# Editing a nanobody against UPF0738 protein BkAM31D_17295

The target is the UPF0738 protein BkAM31D_17295 from Bacillaceae, possibly a single domain of it. The site is a largely hydrophobic surface of strands, bordered by loops and charged side chains.

Target sequence: MKKLMVNKMTEEQDFLKAHLNEEINLELANSLKAGSRMLVDSDGLAFIYILENDTAFYYVTFEQSTWPYLKKLLVTNKSLILDLGNEKSIELTSMFEELTFLTENIDGNSNYGEVMEKAVKEVFN

Starting nanobody: QLQLVESGGGLVQAGGSMRLSCAASRNIDLAEIGWHRQAPGKQRELVAKIVAGIVKYADSVKGRFTISRDNTKNTVYLQMNSLKVEDTAVYYCAAEYLRDGKEYWGQGTQVTVSS

Predicted starting complex, target first:
Amino acid sequence: MKKLMVNKMTEEQDFLKAHLNEEINLELANSLKAGSRMLVDSDGLAFIYILENDTAFYYVTFEQSTWPYLKKLLVTNKSLILDLGNEKSIELTSMFEELTFLTENIDGNSNYGEVMEKAVKEVFN
Amino acid sequence: QLQLVESGGGLVQAGGSMRLSCAASRNIDLAEIGWHRQAPGKQRELVAKIVAGIVKYADSVKGRFTISRDNTKNTVYLQMNSLKVEDTAVYYCAAEYLRDGKEYWGQGTQVTVSS
């Protein structure tokens, strides 16, 4: 499975930055582009952003510990830059729009499960 | 346990069209879902796959096949246009869940394209 776990996030003057727990192979990093779509893993309490190349999908995973920075993204509408290591980075385009839709869709929606709904409400209101 | 059931296969003349359906027994929102095919004597190959509305196609089918998804019915479709004899194969629906990587396969449906 091609999961990419976000280890930490930081706020820069003009953008937010996400760091992976492992470096990405340079050839792979060069092949990736933003898929501009997000998913929710309600059981895992995570938001997932899709990266892609010609052959595959990669799943950038934002677990609960990162959600305060995702809230900051929604408040500030800053760009989110993913650091792939080896001096490579990629802008996660459409993050604001996708995350806005998902957090609003989860609020008051029992289809995501009570745990996920409460967790999102606590951070995103 | 996730079950996948393909339907829509059959016999079609070259140049014709056919739509395959893959019905999932439960929610597939967190699954990468696709179609694979296996012609006699050949290795199974990816035809198309979809996750979160993002699609990918094998080069041999680009512009002729379209994968789509109806989340309200837990169903994925493969619209096949401008069919060629080379498209003759058993077509399999497959799903891979993002969280645990578990794979599920349907039993397959035969597509036969006659000249």

Residues are numbered sequentially along each chain, without an antibody scheme. All structures here are models, so every effect on binding is a prediction rather than a measurement.

Initially, the binder's CDR2 covers target Ile50 and Phe57, CDR1 lies against Leu39 and Tyr59, and CDR3 reaches Met1, Asp41 and Asp43. Each variant is built on the running best and compared with it.

## Lysine 56 to tyrosine

With lysine 56 changed to tyrosine, predicted binding is much weaker. This CDR2 lysine forms a salt bridge with target Glu52 and a hydrogen bond to the Asn53 backbone. Tyrosine cannot supply that charge, a plausible cause, although the variant has no reliable pose to inspect.

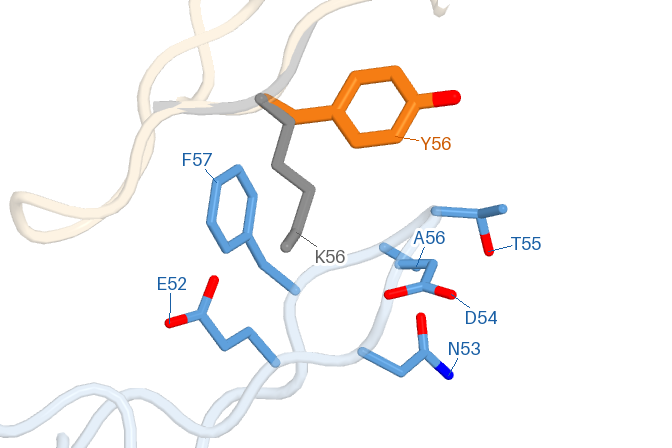
Lysine 56 to tyrosine, overlaid on the earlier pose, with the old side chain gray, the new one orange and target residues, including Glu52 and Asn53, blue. The close-ups each come from a single predicted structure, whose polar contacts are dashed; the text counts only contacts that most of the models share.

## Valine 51 to tyrosine

Changing valine 51 to tyrosine is predicted to diminish binding sharply. The valine, in CDR2, nestles against target Ile50, Phe57 and Tyr59. A large ring may not fit there, and the model cannot place the variant with confidence.

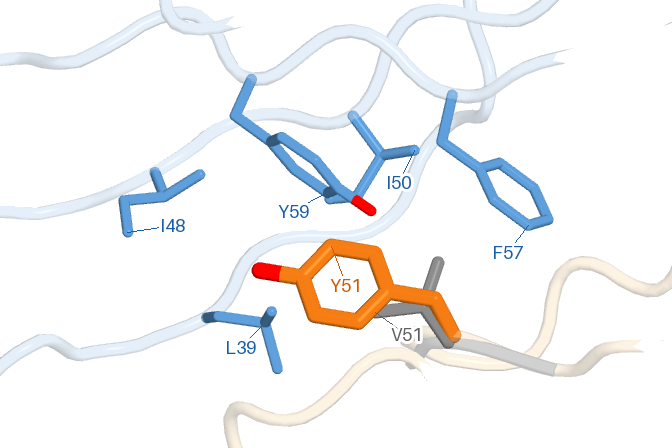
Valine 51 to tyrosine, overlaid on the earlier pose, beside target Ile50, Phe57 and Tyr59.

## Leucine 98 to aspartate, arginine 99 to threonine

Leucine 98 to aspartate with arginine 99 to threonine is far inferior by the score. In the running best, binder Leu98 touches target Tyr59, and binder Arg99 pairs with target Asp41 and Asp43. No dependable complex emerges, and either CDR3 edit could be responsible.

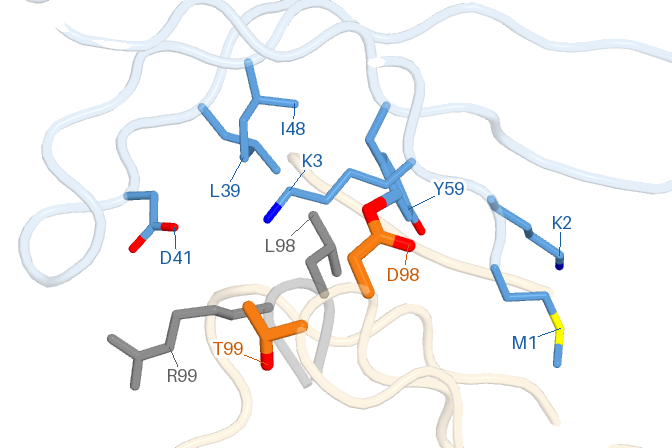
Leucine 98 to aspartate and arginine 99 to threonine near target Lys3, Asp41 and Tyr59.

## Valine 51 to isoleucine, alanine 52 to methionine

Predicted binding is far weaker after changing valine 51 to isoleucine and alanine 52 to methionine. Binder Ala52 rests on target Leu39, beside the patch that Val51 covers. Both replacements are hydrophobic but larger, which suggests crowding, though the uncertain pose cannot confirm it.

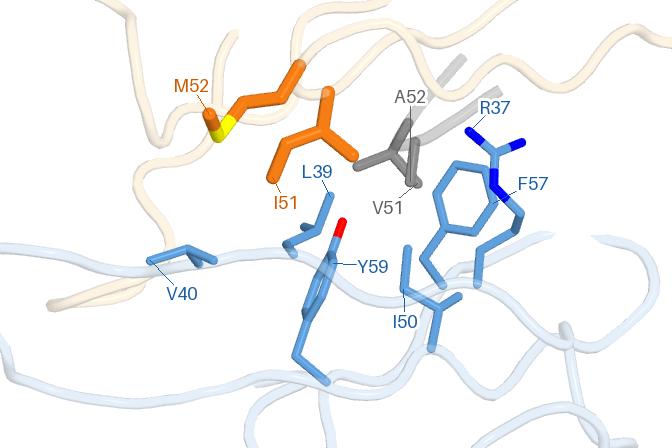
Valine 51 to isoleucine and alanine 52 to methionine with target Leu39, Ile50 and Phe57.

## Glutamate 32 to tryptophan, isoleucine 54 to histidine

Together, glutamate 32 to tryptophan and isoleucine 54 to histidine are predicted to diminish binding greatly. Binder Glu32 hydrogen-bonds to target Tyr59, while binder Ile54 lies against target Gly35, Arg37, Ile50 and Phe57. Added bulk at 32 or added polarity at 54 might explain why no convincing pose remains.

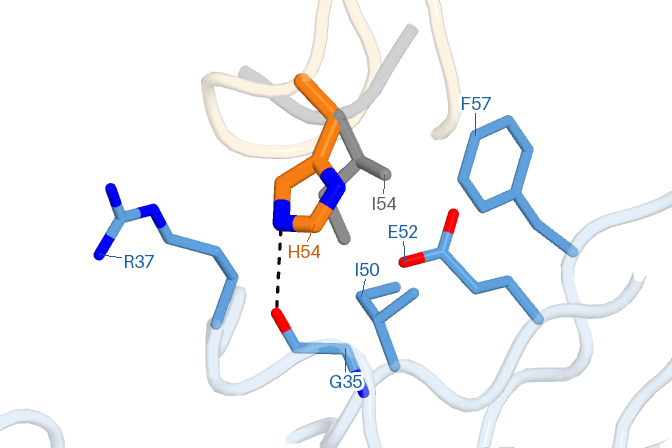
Isoleucine 54 to histidine among target Gly35, Arg37, Ile50 and Phe57.

## Isoleucine 54 to leucine

With isoleucine 54 changed to leucine, predicted binding is much stronger. Leucine meets the same target residues, Gly35, Arg37, Ile50 and Phe57, while binder Leu30 loses contact with target Val40, so the contacts do not explain the gain. Branching one carbon farther from the backbone may simply fit this surface better. The edit is carried forward.

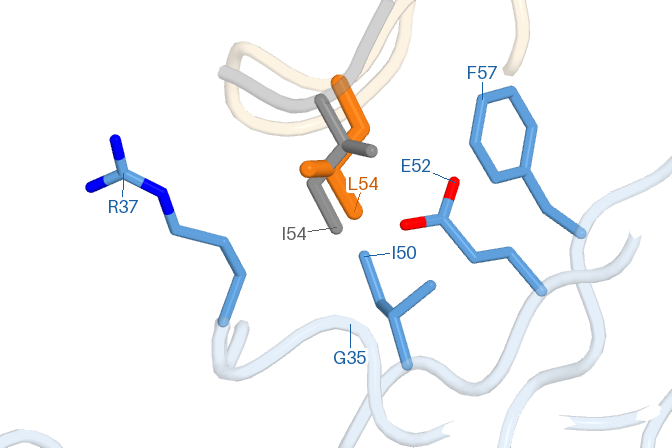
Isoleucine 54 to leucine among target Gly35, Arg37, Ile50 and Phe57.

## Glutamate 32 to tryptophan, arginine 99 to phenylalanine

The variant combining glutamate 32 to tryptophan and arginine 99 to phenylalanine is markedly inferior by the score. Aromatic rings replace the side chains that hydrogen-bond to target Tyr59 and pair with target Asp41. Without a trustworthy pose or single edits, their effects cannot be separated.

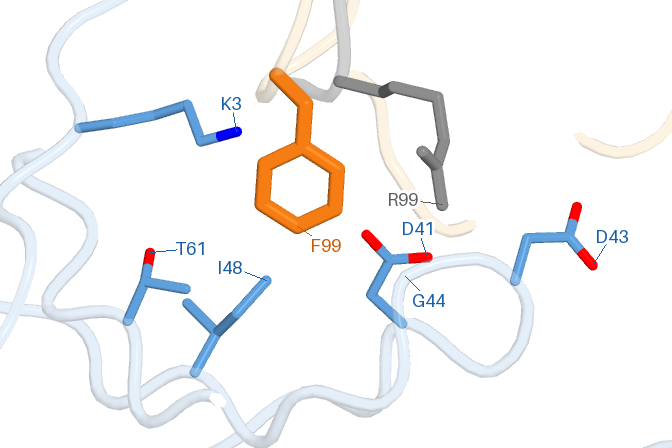
Arginine 99 to phenylalanine, overlaid on the earlier pose, near target Lys3, Asp41 and Asp43.

## Glutamate 32 to arginine, leucine 54 to valine

Glutamate 32 to arginine plus leucine 54 to valine leaves predicted binding far weaker. One edit reverses a charge beside target Tyr59, and the other shortens the side chain covering Ile50 and Phe57. Either could matter, and the variant's placement is unresolved.

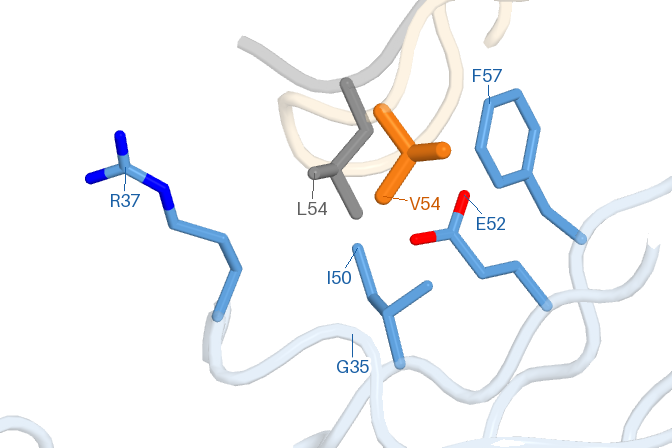
Leucine 54 to valine, overlaid on the earlier pose, beside target Arg37, Ile50 and Phe57.

## Lysine 49 to serine, glutamate 96 to tryptophan

Changing lysine 49 to serine and glutamate 96 to tryptophan is predicted to diminish binding. The lysine hydrogen-bonds to the target's Thr55 backbone and lies on Phe57, whereas the short serine only grazes that ring. Tryptophan finds no lasting contact where glutamate brushed target Met1. A new salt bridge from binder Glu32 to target Lys2 apparently does not compensate.

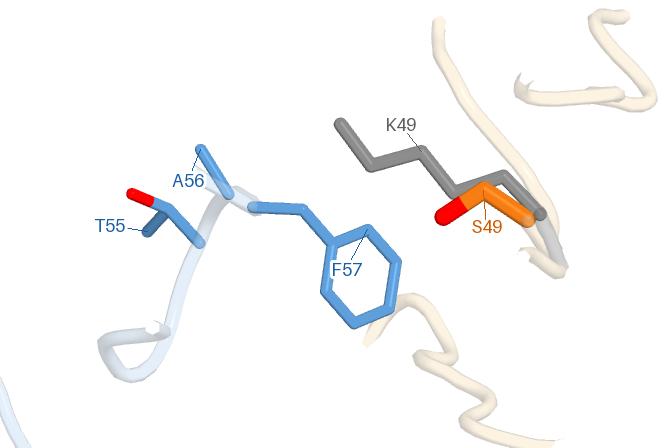
Lysine 49 to serine next to target Thr55, Ala56 and Phe57.

## Leucine 98 to valine, arginine 99 to glutamate

Leucine 98 to valine with arginine 99 to glutamate is superior by the score. Valine keeps the contact with target Tyr59 but gives up Met1. Glutamate forfeits the salt bridge to target Asp41 and only skims Met1, Lys3 and Asp41, while binder Leu30 regains target Val40. That bridge therefore seems dispensable, though the contacts offer no clear reason for the gain. Both edits join the running best.

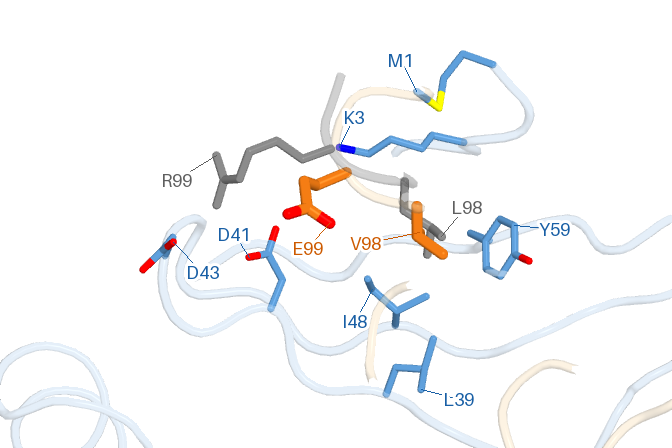
Leucine 98 to valine and arginine 99 to glutamate near target Lys3, Asp41 and Tyr59.

## Leucine 54 to isoleucine, glycine 101 to glutamate

Predicted binding is much weaker with leucine 54 to isoleucine and glycine 101 to glutamate. Position 54 keeps its target neighbours, and position 101 stays at the fringe near target Met1. The earlier single edit at 54 points to the return of isoleucine as a likely cause, although the glutamate may contribute.

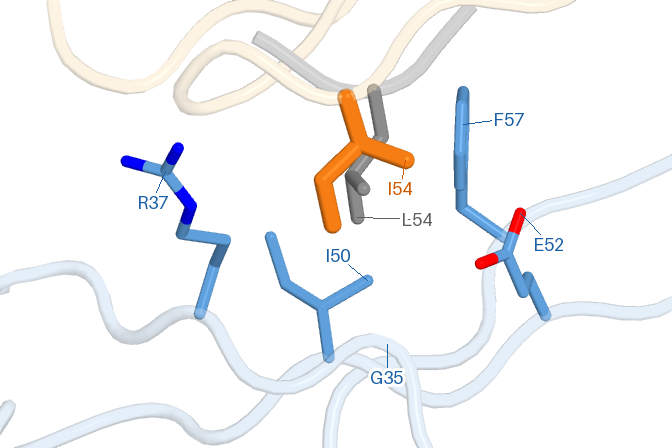
Leucine 54 to isoleucine among target Gly35, Arg37, Ile50 and Phe57.

## Isoleucine 33 to valine, aspartate 100 to threonine

Isoleucine 33 to valine with aspartate 100 to threonine leaves predicted binding essentially unchanged. Neither position engages the target firmly before or after. Binder Glu99 gains a salt bridge to target Lys3, a reminder that an extra contact need not improve a design. The edits are not kept.

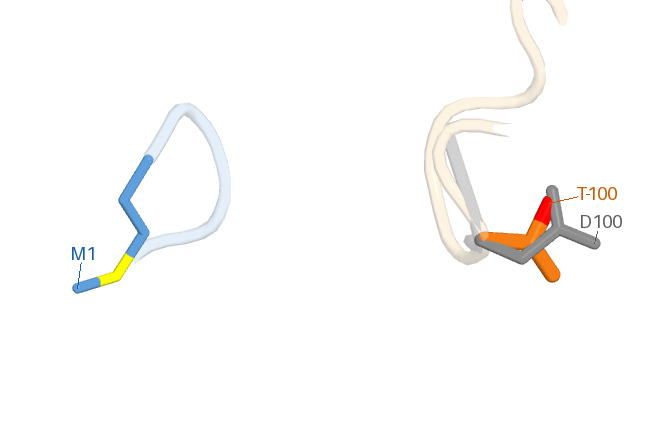
Aspartate 100 to threonine near target Met1.

## Leucine 30 to phenylalanine, valine 98 to alanine

By the score, leucine 30 to phenylalanine with valine 98 to alanine is far inferior. Phenylalanine retains target Leu39 and Val40 but trades Asp41 for Leu102 and Tyr112. Alanine leaves target Tyr59 for Met1, Lys3 and Asp41. Despite gains elsewhere, binder Glu32 comes off target Phe57 and binder Ala52 off target Leu39, suggesting that the new contacts come at the expense of central packing.

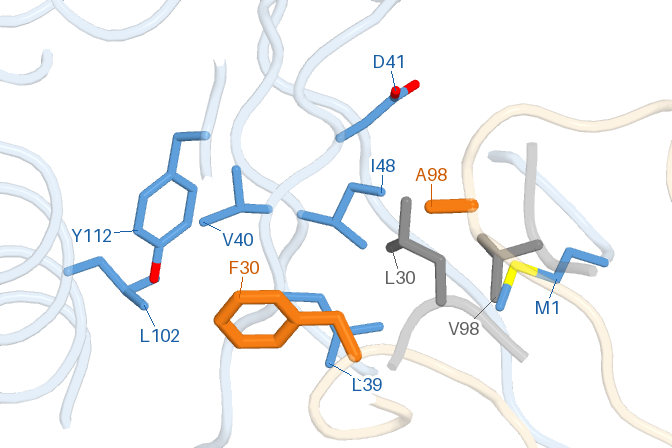
Leucine 30 to phenylalanine and valine 98 to alanine with target Leu39, Asp41, Leu102 and Tyr112.

## Tyrosine 97 to serine, glutamate 99 to serine

Changing tyrosine 97 to serine and glutamate 99 to serine is predicted to boost binding. Position 97 has no stable target contact in either form, but the Ser99 backbone now hydrogen-bonds to target Lys3. Binder Glu96 gains a salt bridge with target Lys2, while binder Leu30 slips off Val40. The smaller side chains may let CDR3 settle against the target's N-terminus. Both edits are carried forward.

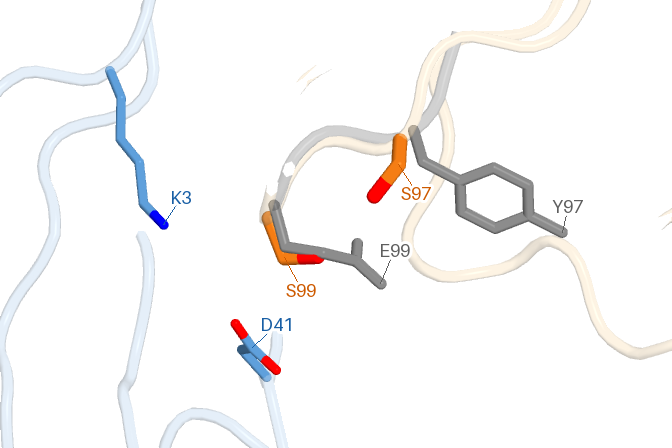
Tyrosine 97 to serine and glutamate 99 to serine with target Lys3 and Asp41.

## Valine 55 to phenylalanine, serine 99 to arginine

After valine 55 to phenylalanine and serine 99 to arginine, predicted binding is far weaker. The binder shifts on the target, losing the faint contact from position 55 to Phe57 and the hydrogen bond from 99 to Lys3. Neither new side chain finds a steady partner, and either might drive the movement.

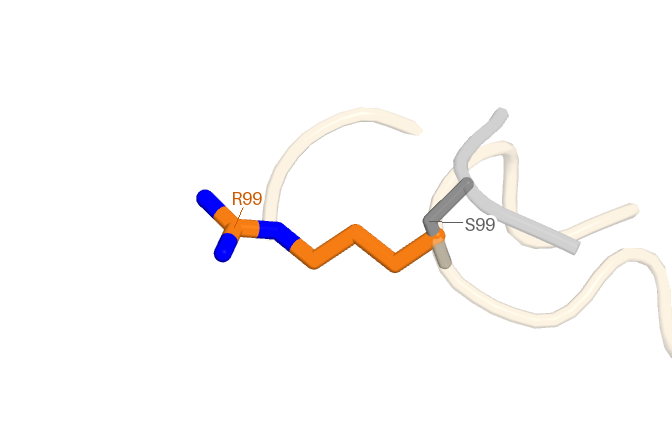
Serine 99 to arginine, with the old binder overlaid on the new pose and no target residue near enough to draw.

## Glutamate 32 to arginine, lysine 56 to histidine

Glutamate 32 to arginine with lysine 56 to histidine is greatly inferior by the score. The original residues form salt bridges with target Lys2 and Glu52, respectively. Arginine would repel the first, and mostly neutral histidine would pair poorly with the second, though no reliable pose is available to check this.

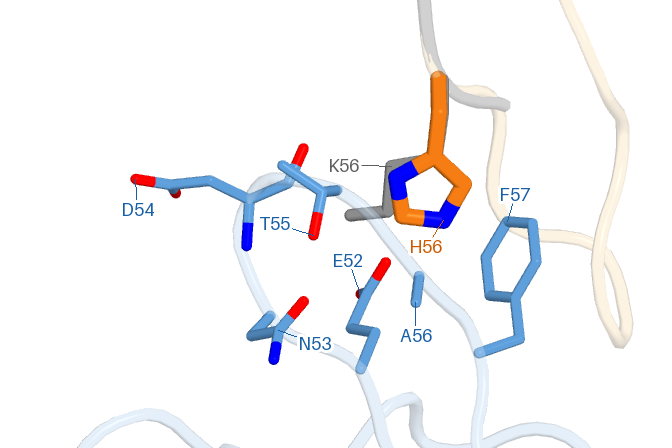
Lysine 56 to histidine, overlaid on the earlier pose, beside target Glu52, Asn53 and Phe57.

## Glutamate 32 to arginine

On its own, glutamate 32 to arginine is predicted to diminish binding severely. The glutamate pairs with target Lys2, lies against Phe57 and hydrogen-bonds to Tyr59, and with arginine the model finds no credible placement. This edit alone is enough for a large loss, probably because a longer, positive side chain suits neither the space nor the nearby lysine.

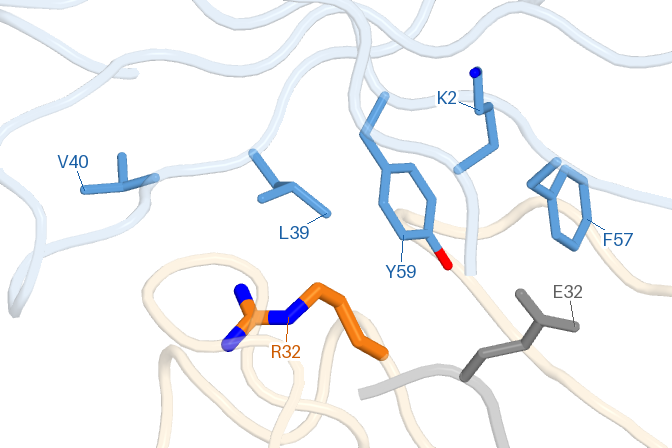
Glutamate 32 to arginine near target Lys2, Phe57 and Tyr59.

## The overall best design

The best design carries isoleucine 54 to leucine, tyrosine 97 to serine, leucine 98 to valine and arginine 99 to serine. Its interface is modelled with confidence, and its predicted binding is much stronger than at the start.

Final sequence: QLQLVESGGGLVQAGGSMRLSCAASRNIDLAEIGWHRQAPGKQRELVAKIVAGLVKYADSVKGRFTISRDNTKNTVYLQMNSLKVEDTAVYYCAAESVSDGKEYWGQGTQVTVSS

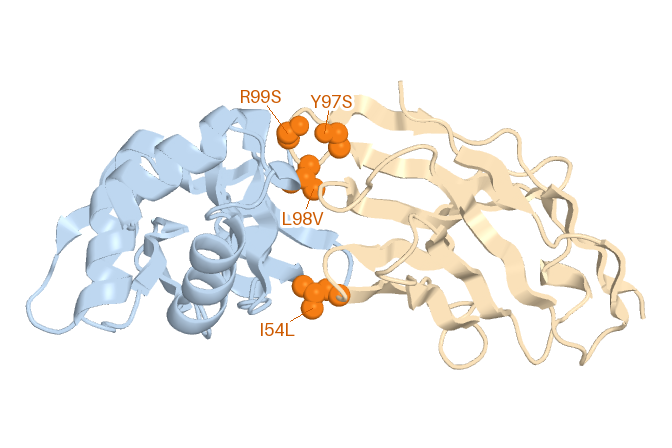
The final complex, with the target pale blue, the binder pale orange and side chains that differ from the start as orange spheres.

## What this target wants from a binder

The predictions favor closely fitted aliphatic side chains over target Leu39, Ile50, Phe57 and Tyr59. The clearest preference is leucine over isoleucine at binder position 54, alongside compact Val51 and Ala52, with Leu30 and Val98 at the flanks.

Around that patch, they favor keeping the binder's polar anchors: acidic Glu32 for target Lys2 and Tyr59, basic Lys56 for target Glu52, and long Lys49 for the target's Thr55 backbone and Phe57. In CDR3, they favor serines at 97 and 99, tested only as a pair, with which the loop engages target Lys2 and Lys3.

Single edits argue against arginine at 32 and tyrosine at 51 or 56. Paired edits suggest, less firmly, avoiding extra bulk at 30, 32, 52 and 55, and a negative charge at 98.